Biochemist: A lone histidine sits on a largely acidic helix in our target, a YolD-like protein from Bacillota. What does an antibody Fv need at this site?

The target sequence: MPIRVRAQRAQMFQSFDSLRGFREIIKQTERIIVPKRELSNDDLELLDRTVHQVQPGMVIKVIYYDKGQYVQFKGKVAKLDFENKKIQIVKKTLDLNDIVEMDIE

The starting Fv: VH: EVQLVQSGAEVKKPGESLKISCKGSGYDTSIYTVGWVRQMPGKGLEWMGIIFRFFQITRYSPSFQGQVTISADKSITTAYLQWSSLKASDTAMYYCARYDTGSSSGLDHWGQGTLVTVSS VL: DIVMTQTPLSSPVTLGQPASISCRSSQSLLNSNGNNKLYWLQQRPGQPPRLLIYEASNRASGVPDRFSGSGAGTDFTLKISRVEAEDVGVYYCMQRKSKFQTFGGGTKVEIK

Computed backbone of the complex, before any changes:
């Protein structure tokens, strides 16, 4: 994967900081769909280690693939369910298979 | 300290099945990625494949795709390498290695090896 | 598949003298994060492999400073500045850039 792909994800995460109600409408009409990339072995190894260090109560930052876009989210881990591959961060429940980056703050 | 302990040596006949294990121990619970390496007698190292247990992804070297099964149990401590029908050419030393991901070093934990001998 | 070519196949060395092992890859091992995904392993007689150098130039924990790695892209070198008796064994380079990791053929270091 080229380095530019990560930069493009960061740029996408920085849009929509203003105009709250109007932002939801614009977000639906300006959606940029990018393909879900296959993670390298190195990326998977890092995620595997990081996710197994996570415990409820920790604050983490994740980047995950959602409906054709990569989204950044930061929050406190409420629940981690390895059997069902789910993680709840605040009130948001994510499929661990959609996560491409994870940092413990 | 992390240690990888492999199951003992095996002497088998062609056509028999076999499942060997690699068990992590110690107090480091953050390592779940395990790779398998074959070394035929007097030969070099060959990458067989790797399991990313958490992601339920197994990646095989093309030379070993369909020849072996790499798996893990529900516990976070044991991975397996399995043959449904052994051949004499499977005679080799088999190593497991744990990738200590999140550090740039990787590959810093290796099992002691399991010698598999397949002869008629 | 990334092909890894090691030279020499055998390196007989006088005790206390340097040894140099070359590894060439068929494709660049530089990943998107700027790291060369090249690793050096040592296998002493009768033992499992041991990590020596990670990401081309970084010495693994517990590895003596007489071992050093260098190179980038497709050309890499492992050097032992003063070979000791315990350094006898086979040395392998390995790439972790692609989905299908591969080893070089190995270089046997022995005391002559």
């Amino acid at each position: 994967m080229p380095i530019r792909v990560r930069a493009q994800r960061a740029q996408m995460f920085q849009s929509f900081d203003s105009l709250r109600g109007f932002r939801e409408i614009i977000k639906q009409t300006e959606r940029i769909i990018v393909p879900k990339r296959e993670l390298s072995n190195d990326d998977l190894e890092l995620l595997d280690r990081t996710v197994h260090q996570v415990q409820p109560g920790m604050v983490i930052k994740v980047i995950y693939y959602d409906k054709g876009q990569y989204v950044q989210f930061k929050g406190k881990v409420a629940k981690l369910d390895f059997e069902n591959k789910k993680i709840q961060i605040v009130k948001k429940t994510l499929d661990l298979n959609d996560i491409v980056e994870m940092d413990i703050e | 300290e992390v240690q990888l302990v492999q199951s003992g040596a095996e002497v088998k006949k062609p056509g028999e099945s076999l499942k060997i294990s690699c068990k992590g121990s110690g107090y480091d619970t953050s390592i779940y990625t395990v790779g398998w390496v074959r070394q035929m007698p007097g030969k070099g190292l060959e990458w067989m494949g790797i399991i990313f247990r958490f992601f339920q992804i197994t990646r095989y070297s093309p030379s070993f795709q369909g020849q072996v099964t790499i798996s893990a149990d529900k516990s976070i401590t044991t991975a397996y390498l399995q043959w449904s029908s052994l051949k004499a050419s499977d005679t080799a030393m088999y190593y497991c290695a744990r990738y200590d991901t999140g550090s740039s070093s990787g590959l810093d934990h290796w099992g002691q090896g399991t010698l598999v001998t397949v002869s008629s | 598949d990334i092909v890894m070519t090691q030279t020499p196949l055998s390196s007989p060395v006088t005790l206390g003298q340097p040894a140099s092992i070359s590894c060439r890859s068929s494709q660049s091992l530089l990943n998107s994060n700027g790291n060369n995904k090249l690793y050096w392993l040592q296998q002493r007689p009768g033992q499992p492999p041991r990590l020596l150098i990670y990401e081309a130039s970084n010495r693994a924990s517990g590895v003596p400073d007489r071992f050093s790695g260098s190179g980038a892209g497709t050309d890499f070198t492992l050097k032992i500045s003063r070979v000791e008796a315990e350094d006898v064994g086979v040395y392998y380079c390995m790439q972790r850039k692609s989905k299908f990791q591969t080893f070089g053929g190995g270089t046997k270091v022995e005391i002559k």

Structural biologist: Every structure and outcome here is a computational prediction, and none comes from an assay. HC and LC mark the antibody's heavy and light chains, each numbered sequentially; residues without a prefix are the target's.

At the start, CDR-H2 lays HC F52, HC F54 and HC F55 along the helix from N41 to H52. Around them, HC R59 and LC K99 form salt bridges with E38, LC K37 with D42, and HC D100 with R49.

Biochemist: Is binding lower or higher after HC R59->N with HC G102->W?

Structural biologist: Lower, by prediction. The arginine pairs with E38 and hydrogen-bonds to N41 and the L39 backbone; asparagine keeps only the N41 bond. In CDR-H3, tryptophan rests against R49, which glycine only grazes. The lost arginine contacts probably outweigh that gain, though this variant cannot separate the mutations.

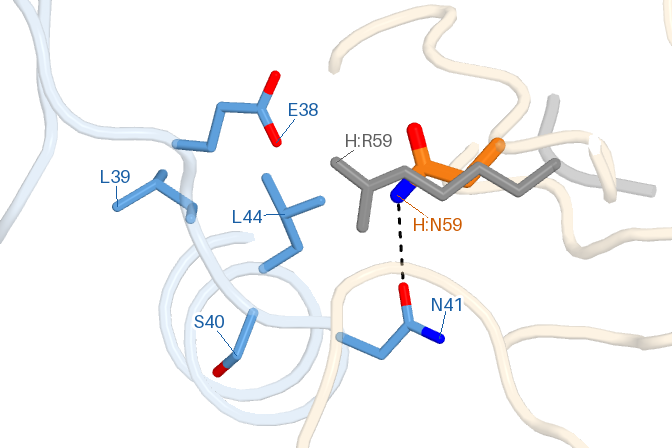
HC R59->N near E38, L39 and N41, with the old side chain gray, the new one orange and target residues blue. These views use one predicted model apiece and draw its polar contacts as dashes; the description keeps to bonds found in a majority of the models.

Biochemist: If we swap in HC F54->Y, does the antibody hold on any differently?

Structural biologist: Not really; the predicted hold is similar, so we keep phenylalanine. Both rings contact V51, H52 and F82. Tyrosine trades the L96 contact and a backbone bond to K85 for hydrogen bonds to H52 and D48, apparently an even exchange.

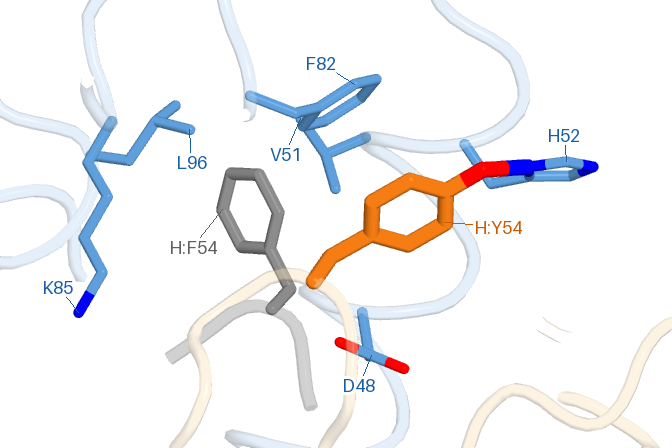
HC F54->Y among D48, V51, H52 and F82.

Biochemist: Is it fair to say HC S30->V outperforms the best design so far?

Structural biologist: No, it is predicted to be on par, and serine stays. This CDR-H1 serine only brushes D48 and H52, and valine makes no lasting contact. The pose shifts, with HC I31 replacing HC Y32 against H52, but the position itself seems peripheral.

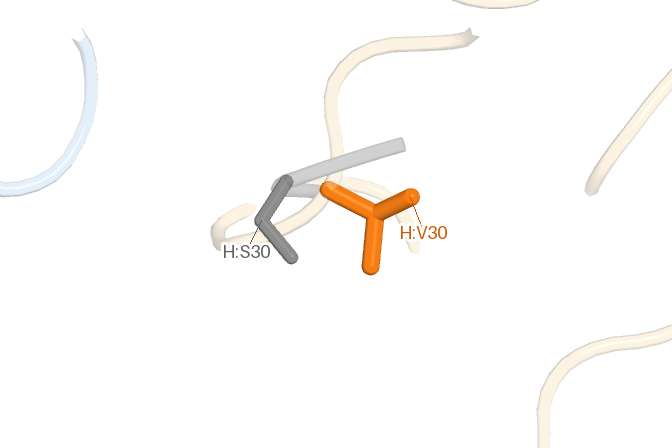
HC S30->V, with the old binder laid onto the new pose.

Biochemist: Will the target be bound less tightly after HC R59->Q?

Structural biologist: Yes, far less tightly in the model. No reliable pose emerges, so glutamine's contacts are unknown. Being shorter and neutral, it cannot reproduce the E38 salt bridge, which suggests that arginine anchors this end of the site.

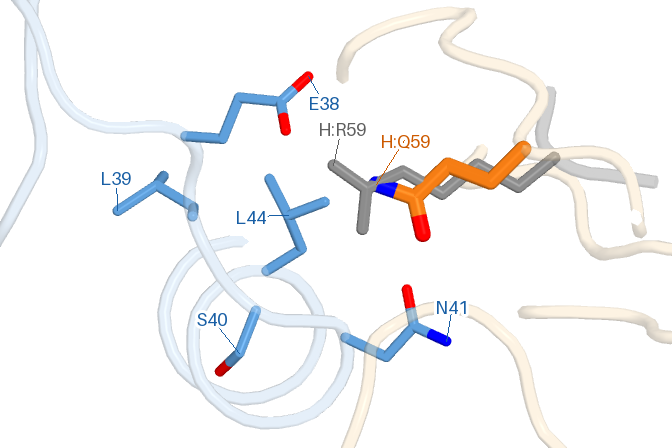
HC R59->Q beside E38, L39 and N41.

Biochemist: Is HC F54->M with HC S103->L an upgrade?

Structural biologist: More of a predicted sidegrade, so neither is kept. Methionine still covers V51, H52 and F82, suggesting that a flexible hydrophobic chain can stand in for the ring. In CDR-H3, serine only skims R49, and leucine finds no steady partner.

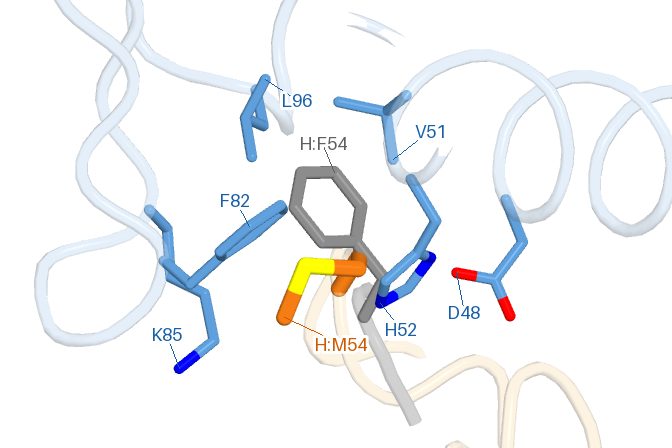
HC F54->M among V51, H52, F82 and K85.

Biochemist: Does binding go down or up after HC F52->M?

Structural biologist: Down, the prediction says. Phenylalanine lies across N41, L44 and E45, whereas the methionine variant cannot be placed with confidence. This stretch of helix may need a broad, rigid face against it.

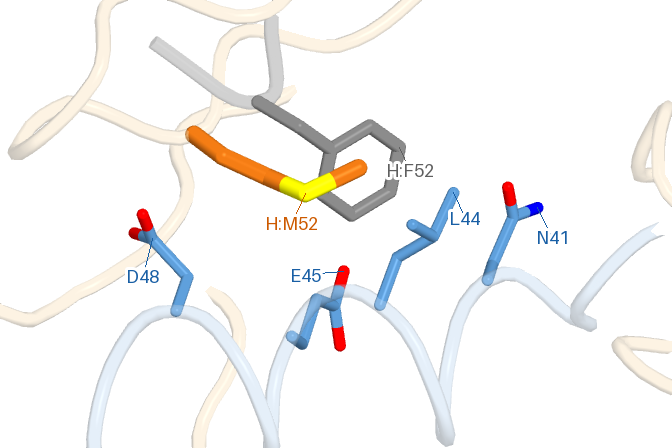
HC F52->M beside N41, L44, E45 and D48.

Biochemist: With HC Y32->D and HC F55->L swapped in, does the grip change?

Structural biologist: Yes, it is predicted to hold on far better, and this becomes the best design so far. Aspartate gives up the tyrosine's contact with H52 and has no stable partner. Leucine keeps the packing against L44, L47 and D48 and adds backbone hydrogen bonds to D48 and K85. Nearby, HC Q56 gains bonds to K85 and the F82 backbone, although HC F54 leaves V51 and L96. The smaller leucine may let CDR-H2 settle closer, but neither mutation can be credited alone.

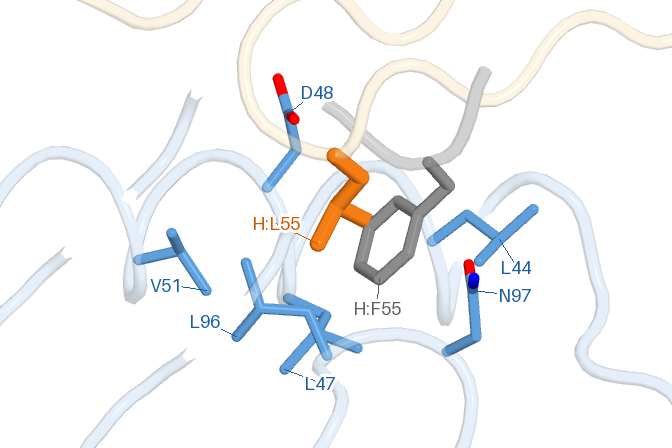
HC F55->L among L44, L47, D48 and V51.

Biochemist: Does adding HC R53->P outperform that design?

Structural biologist: It does in the prediction, and proline is carried forward. Both residues only graze D48, so contacts don't explain the gain. Proline might stiffen CDR-H2 in a useful shape.

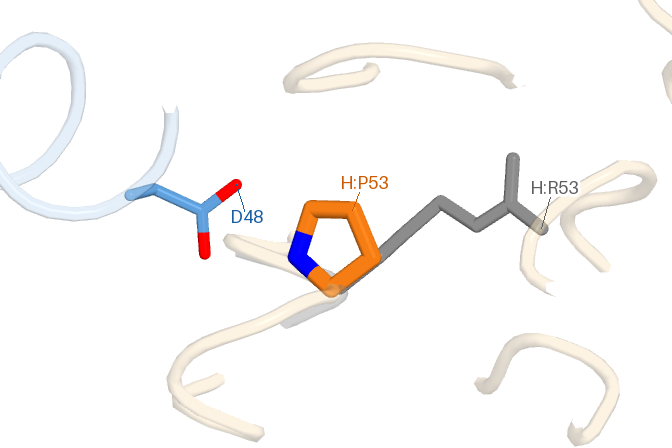
HC R53->P near D48.

Biochemist: Will the target be held less tightly after HC L55->E?

Structural biologist: Yes, predicted binding is far weaker. In the best design so far, leucine nestles against L44, L47, D48 and V51; with glutamate there is no trustworthy pose. Burying a carboxylate among hydrophobic side chains, next to an aspartate, is probably costly.

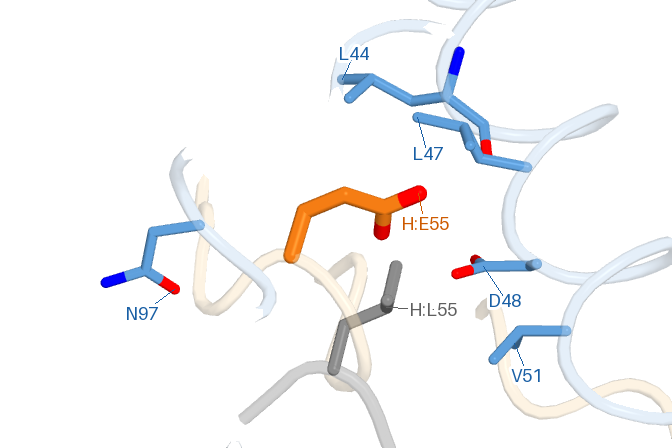
HC L55->E among L44, L47, D48 and V51.

Biochemist: Is HC I57->Q an upgrade?

Structural biologist: No, a computed sidegrade, and isoleucine stays. It leans on L44, while glutamine only just reaches L44 and N97. That bit of packing seems to matter little.

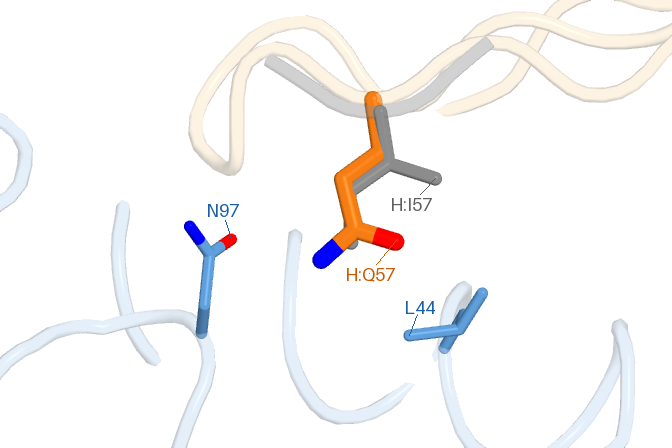
HC I57->Q near L44 and N97.

Biochemist: Is binding lower or higher after HC T33->N with HC R59->L?

Structural biologist: Much lower, as modelled. In CDR-H1, asparagine exchanges threonine's E45 contact for a hydrogen bond to D48. Leucine still touches L44 but loses the arginine's polar links to E38, L39 and N41. Either mutation could contribute, but the result fits the other losses on replacing HC R59.

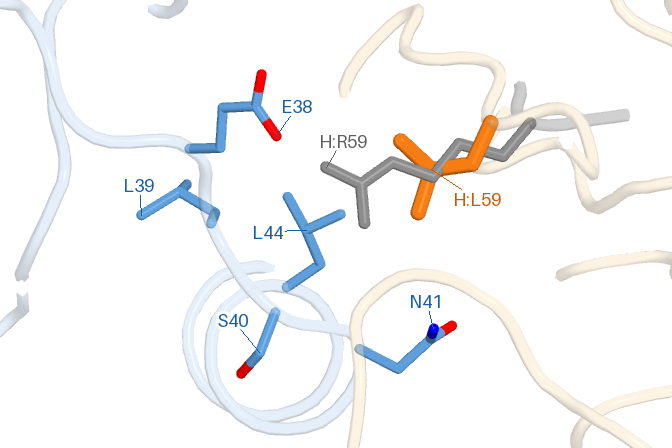
HC R59->L beside E38, L39, N41 and L44.

Biochemist: If we swap in HC L55->K, does the antibody hold on differently?

Structural biologist: Yes, it loses much of its predicted hold. Lysine keeps L44 but leaves L47, D48 and V51, reaching instead to the backbone of L96, N97 and I99. Those hydrogen bonds apparently cannot repay the lost packing. With either charge faring badly, this spot seems to want a nonpolar side chain.

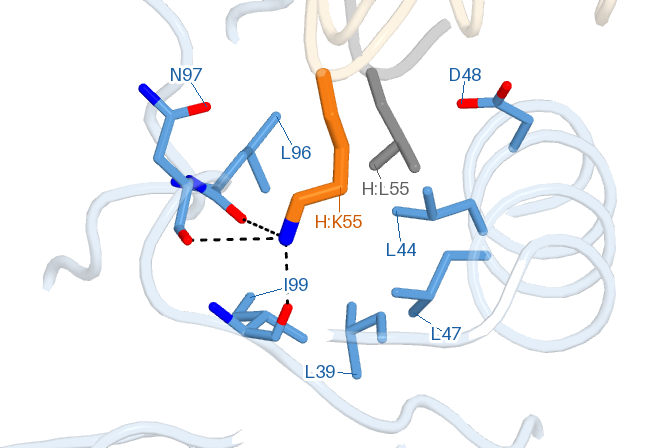
HC L55->K among L44, L47, L96, N97 and I99.

Biochemist: Would you say HC Q56->R outperforms the best design so far?

Structural biologist: No, they are computed to be on par, so glutamine remains. Both lie against K85. Arginine loses the hydrogen bond to the F82 backbone but bonds to K85 through its own backbone, which may compensate.

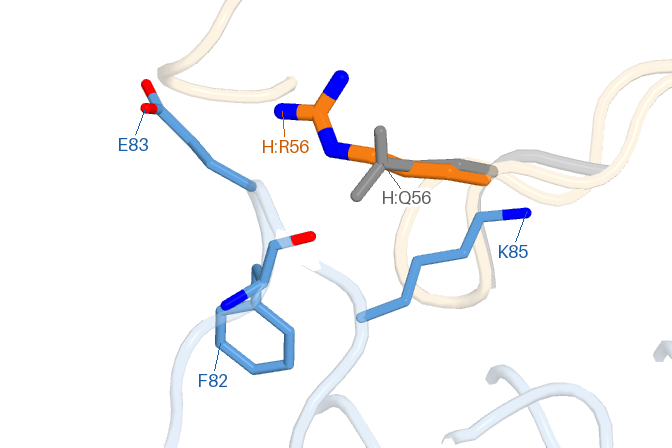
HC Q56->R beside F82, E83 and K85.

Biochemist: Will the target be bound less tightly after HC P53->Y with HC Q56->I?

Structural biologist: Yes, less tightly by prediction, so both are dropped. Tyrosine makes a backbone bond to D48, which proline hardly touches. Isoleucine stays against K85 and, like arginine, trades the F82 bond for one to K85. Since arginine tolerates that trade, I suspect the loss of proline, but the two mutations aren't separated.

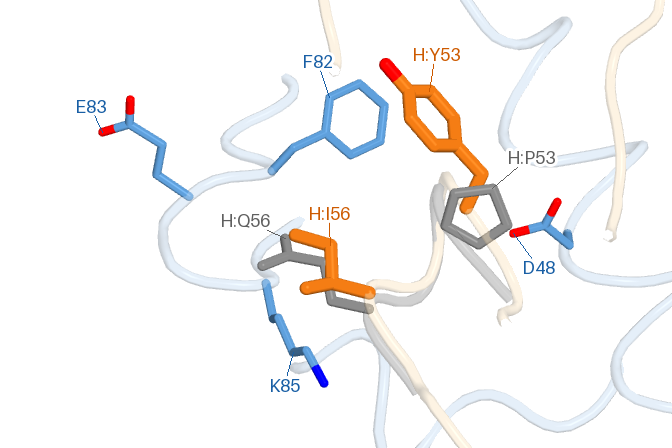
HC P53->Y and HC Q56->I with D48, F82, E83 and K85.

Biochemist: Is LC Q101->Y an upgrade?

Structural biologist: Yes, a predicted upgrade, and it is kept. This CDR-L3 glutamine scarcely reaches N41, while tyrosine both packs against it and hydrogen-bonds to it. A large ring with a polar tip plausibly fills the gap while satisfying the asparagine's amide.

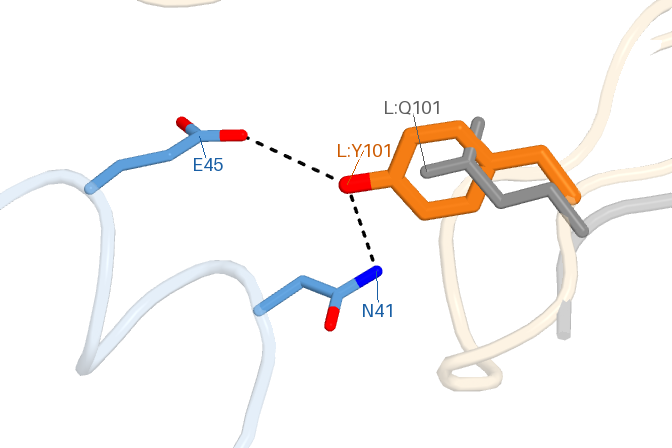
LC Q101->Y near N41 and E45.

Biochemist: Which design comes out best overall?

Structural biologist: The one carrying HC Y32->D, HC R53->P, HC F55->L and LC Q101->Y. It is predicted to bind far better than the start, with a confidently modelled interface.

Its sequence: VH: EVQLVQSGAEVKKPGESLKISCKGSGYDTSIDTVGWVRQMPGKGLEWMGIIFPFLQITRYSPSFQGQVTISADKSITTAYLQWSSLKASDTAMYYCARYDTGSSSGLDHWGQGTLVTVSS VL: DIVMTQTPLSSPVTLGQPASISCRSSQSLLNSNGNNKLYWLQQRPGQPPRLLIYEASNRASGVPDRFSGSGAGTDFTLKISRVEAEDVGVYYCMQRKSKFYTFGGGTKVEIK

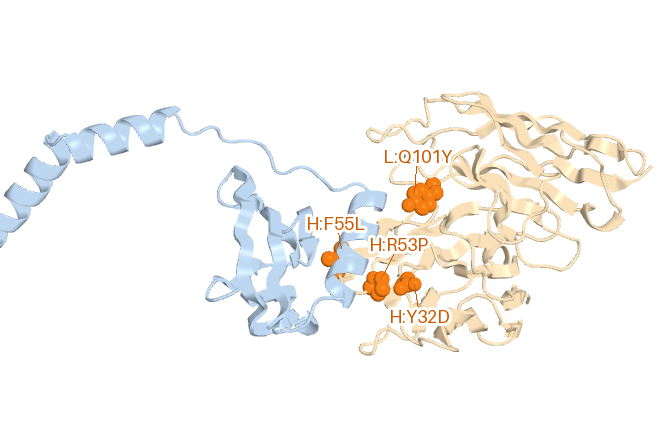
The final complex, with the target pale blue, the binder pale orange and side chains that differ from the start as orange spheres.

Biochemist: So what does this target want from a binder?

Structural biologist: The predictions favor a hydrophobic CDR-H2 along the helix. That means an aromatic HC F52 over N41, L44 and E45, and a nonpolar HC L55 against L44 and L47, though leucine's advantage is seen only alongside HC D32. HC F54 covers V51, H52 and F82, where tyrosine or methionine also seems to serve, and proline is favored at HC position 53.

At the polar end, they favor HC R59 linking E38, L39 and N41, with LC Y101 also on N41, while LC K37 and LC K99 pair with D42 and E38. HC positions 30, 56 and 57 look more forgiving. The changes to avoid are replacing HC R59, trading the HC F52 ring for methionine, and putting either charge at HC position 55.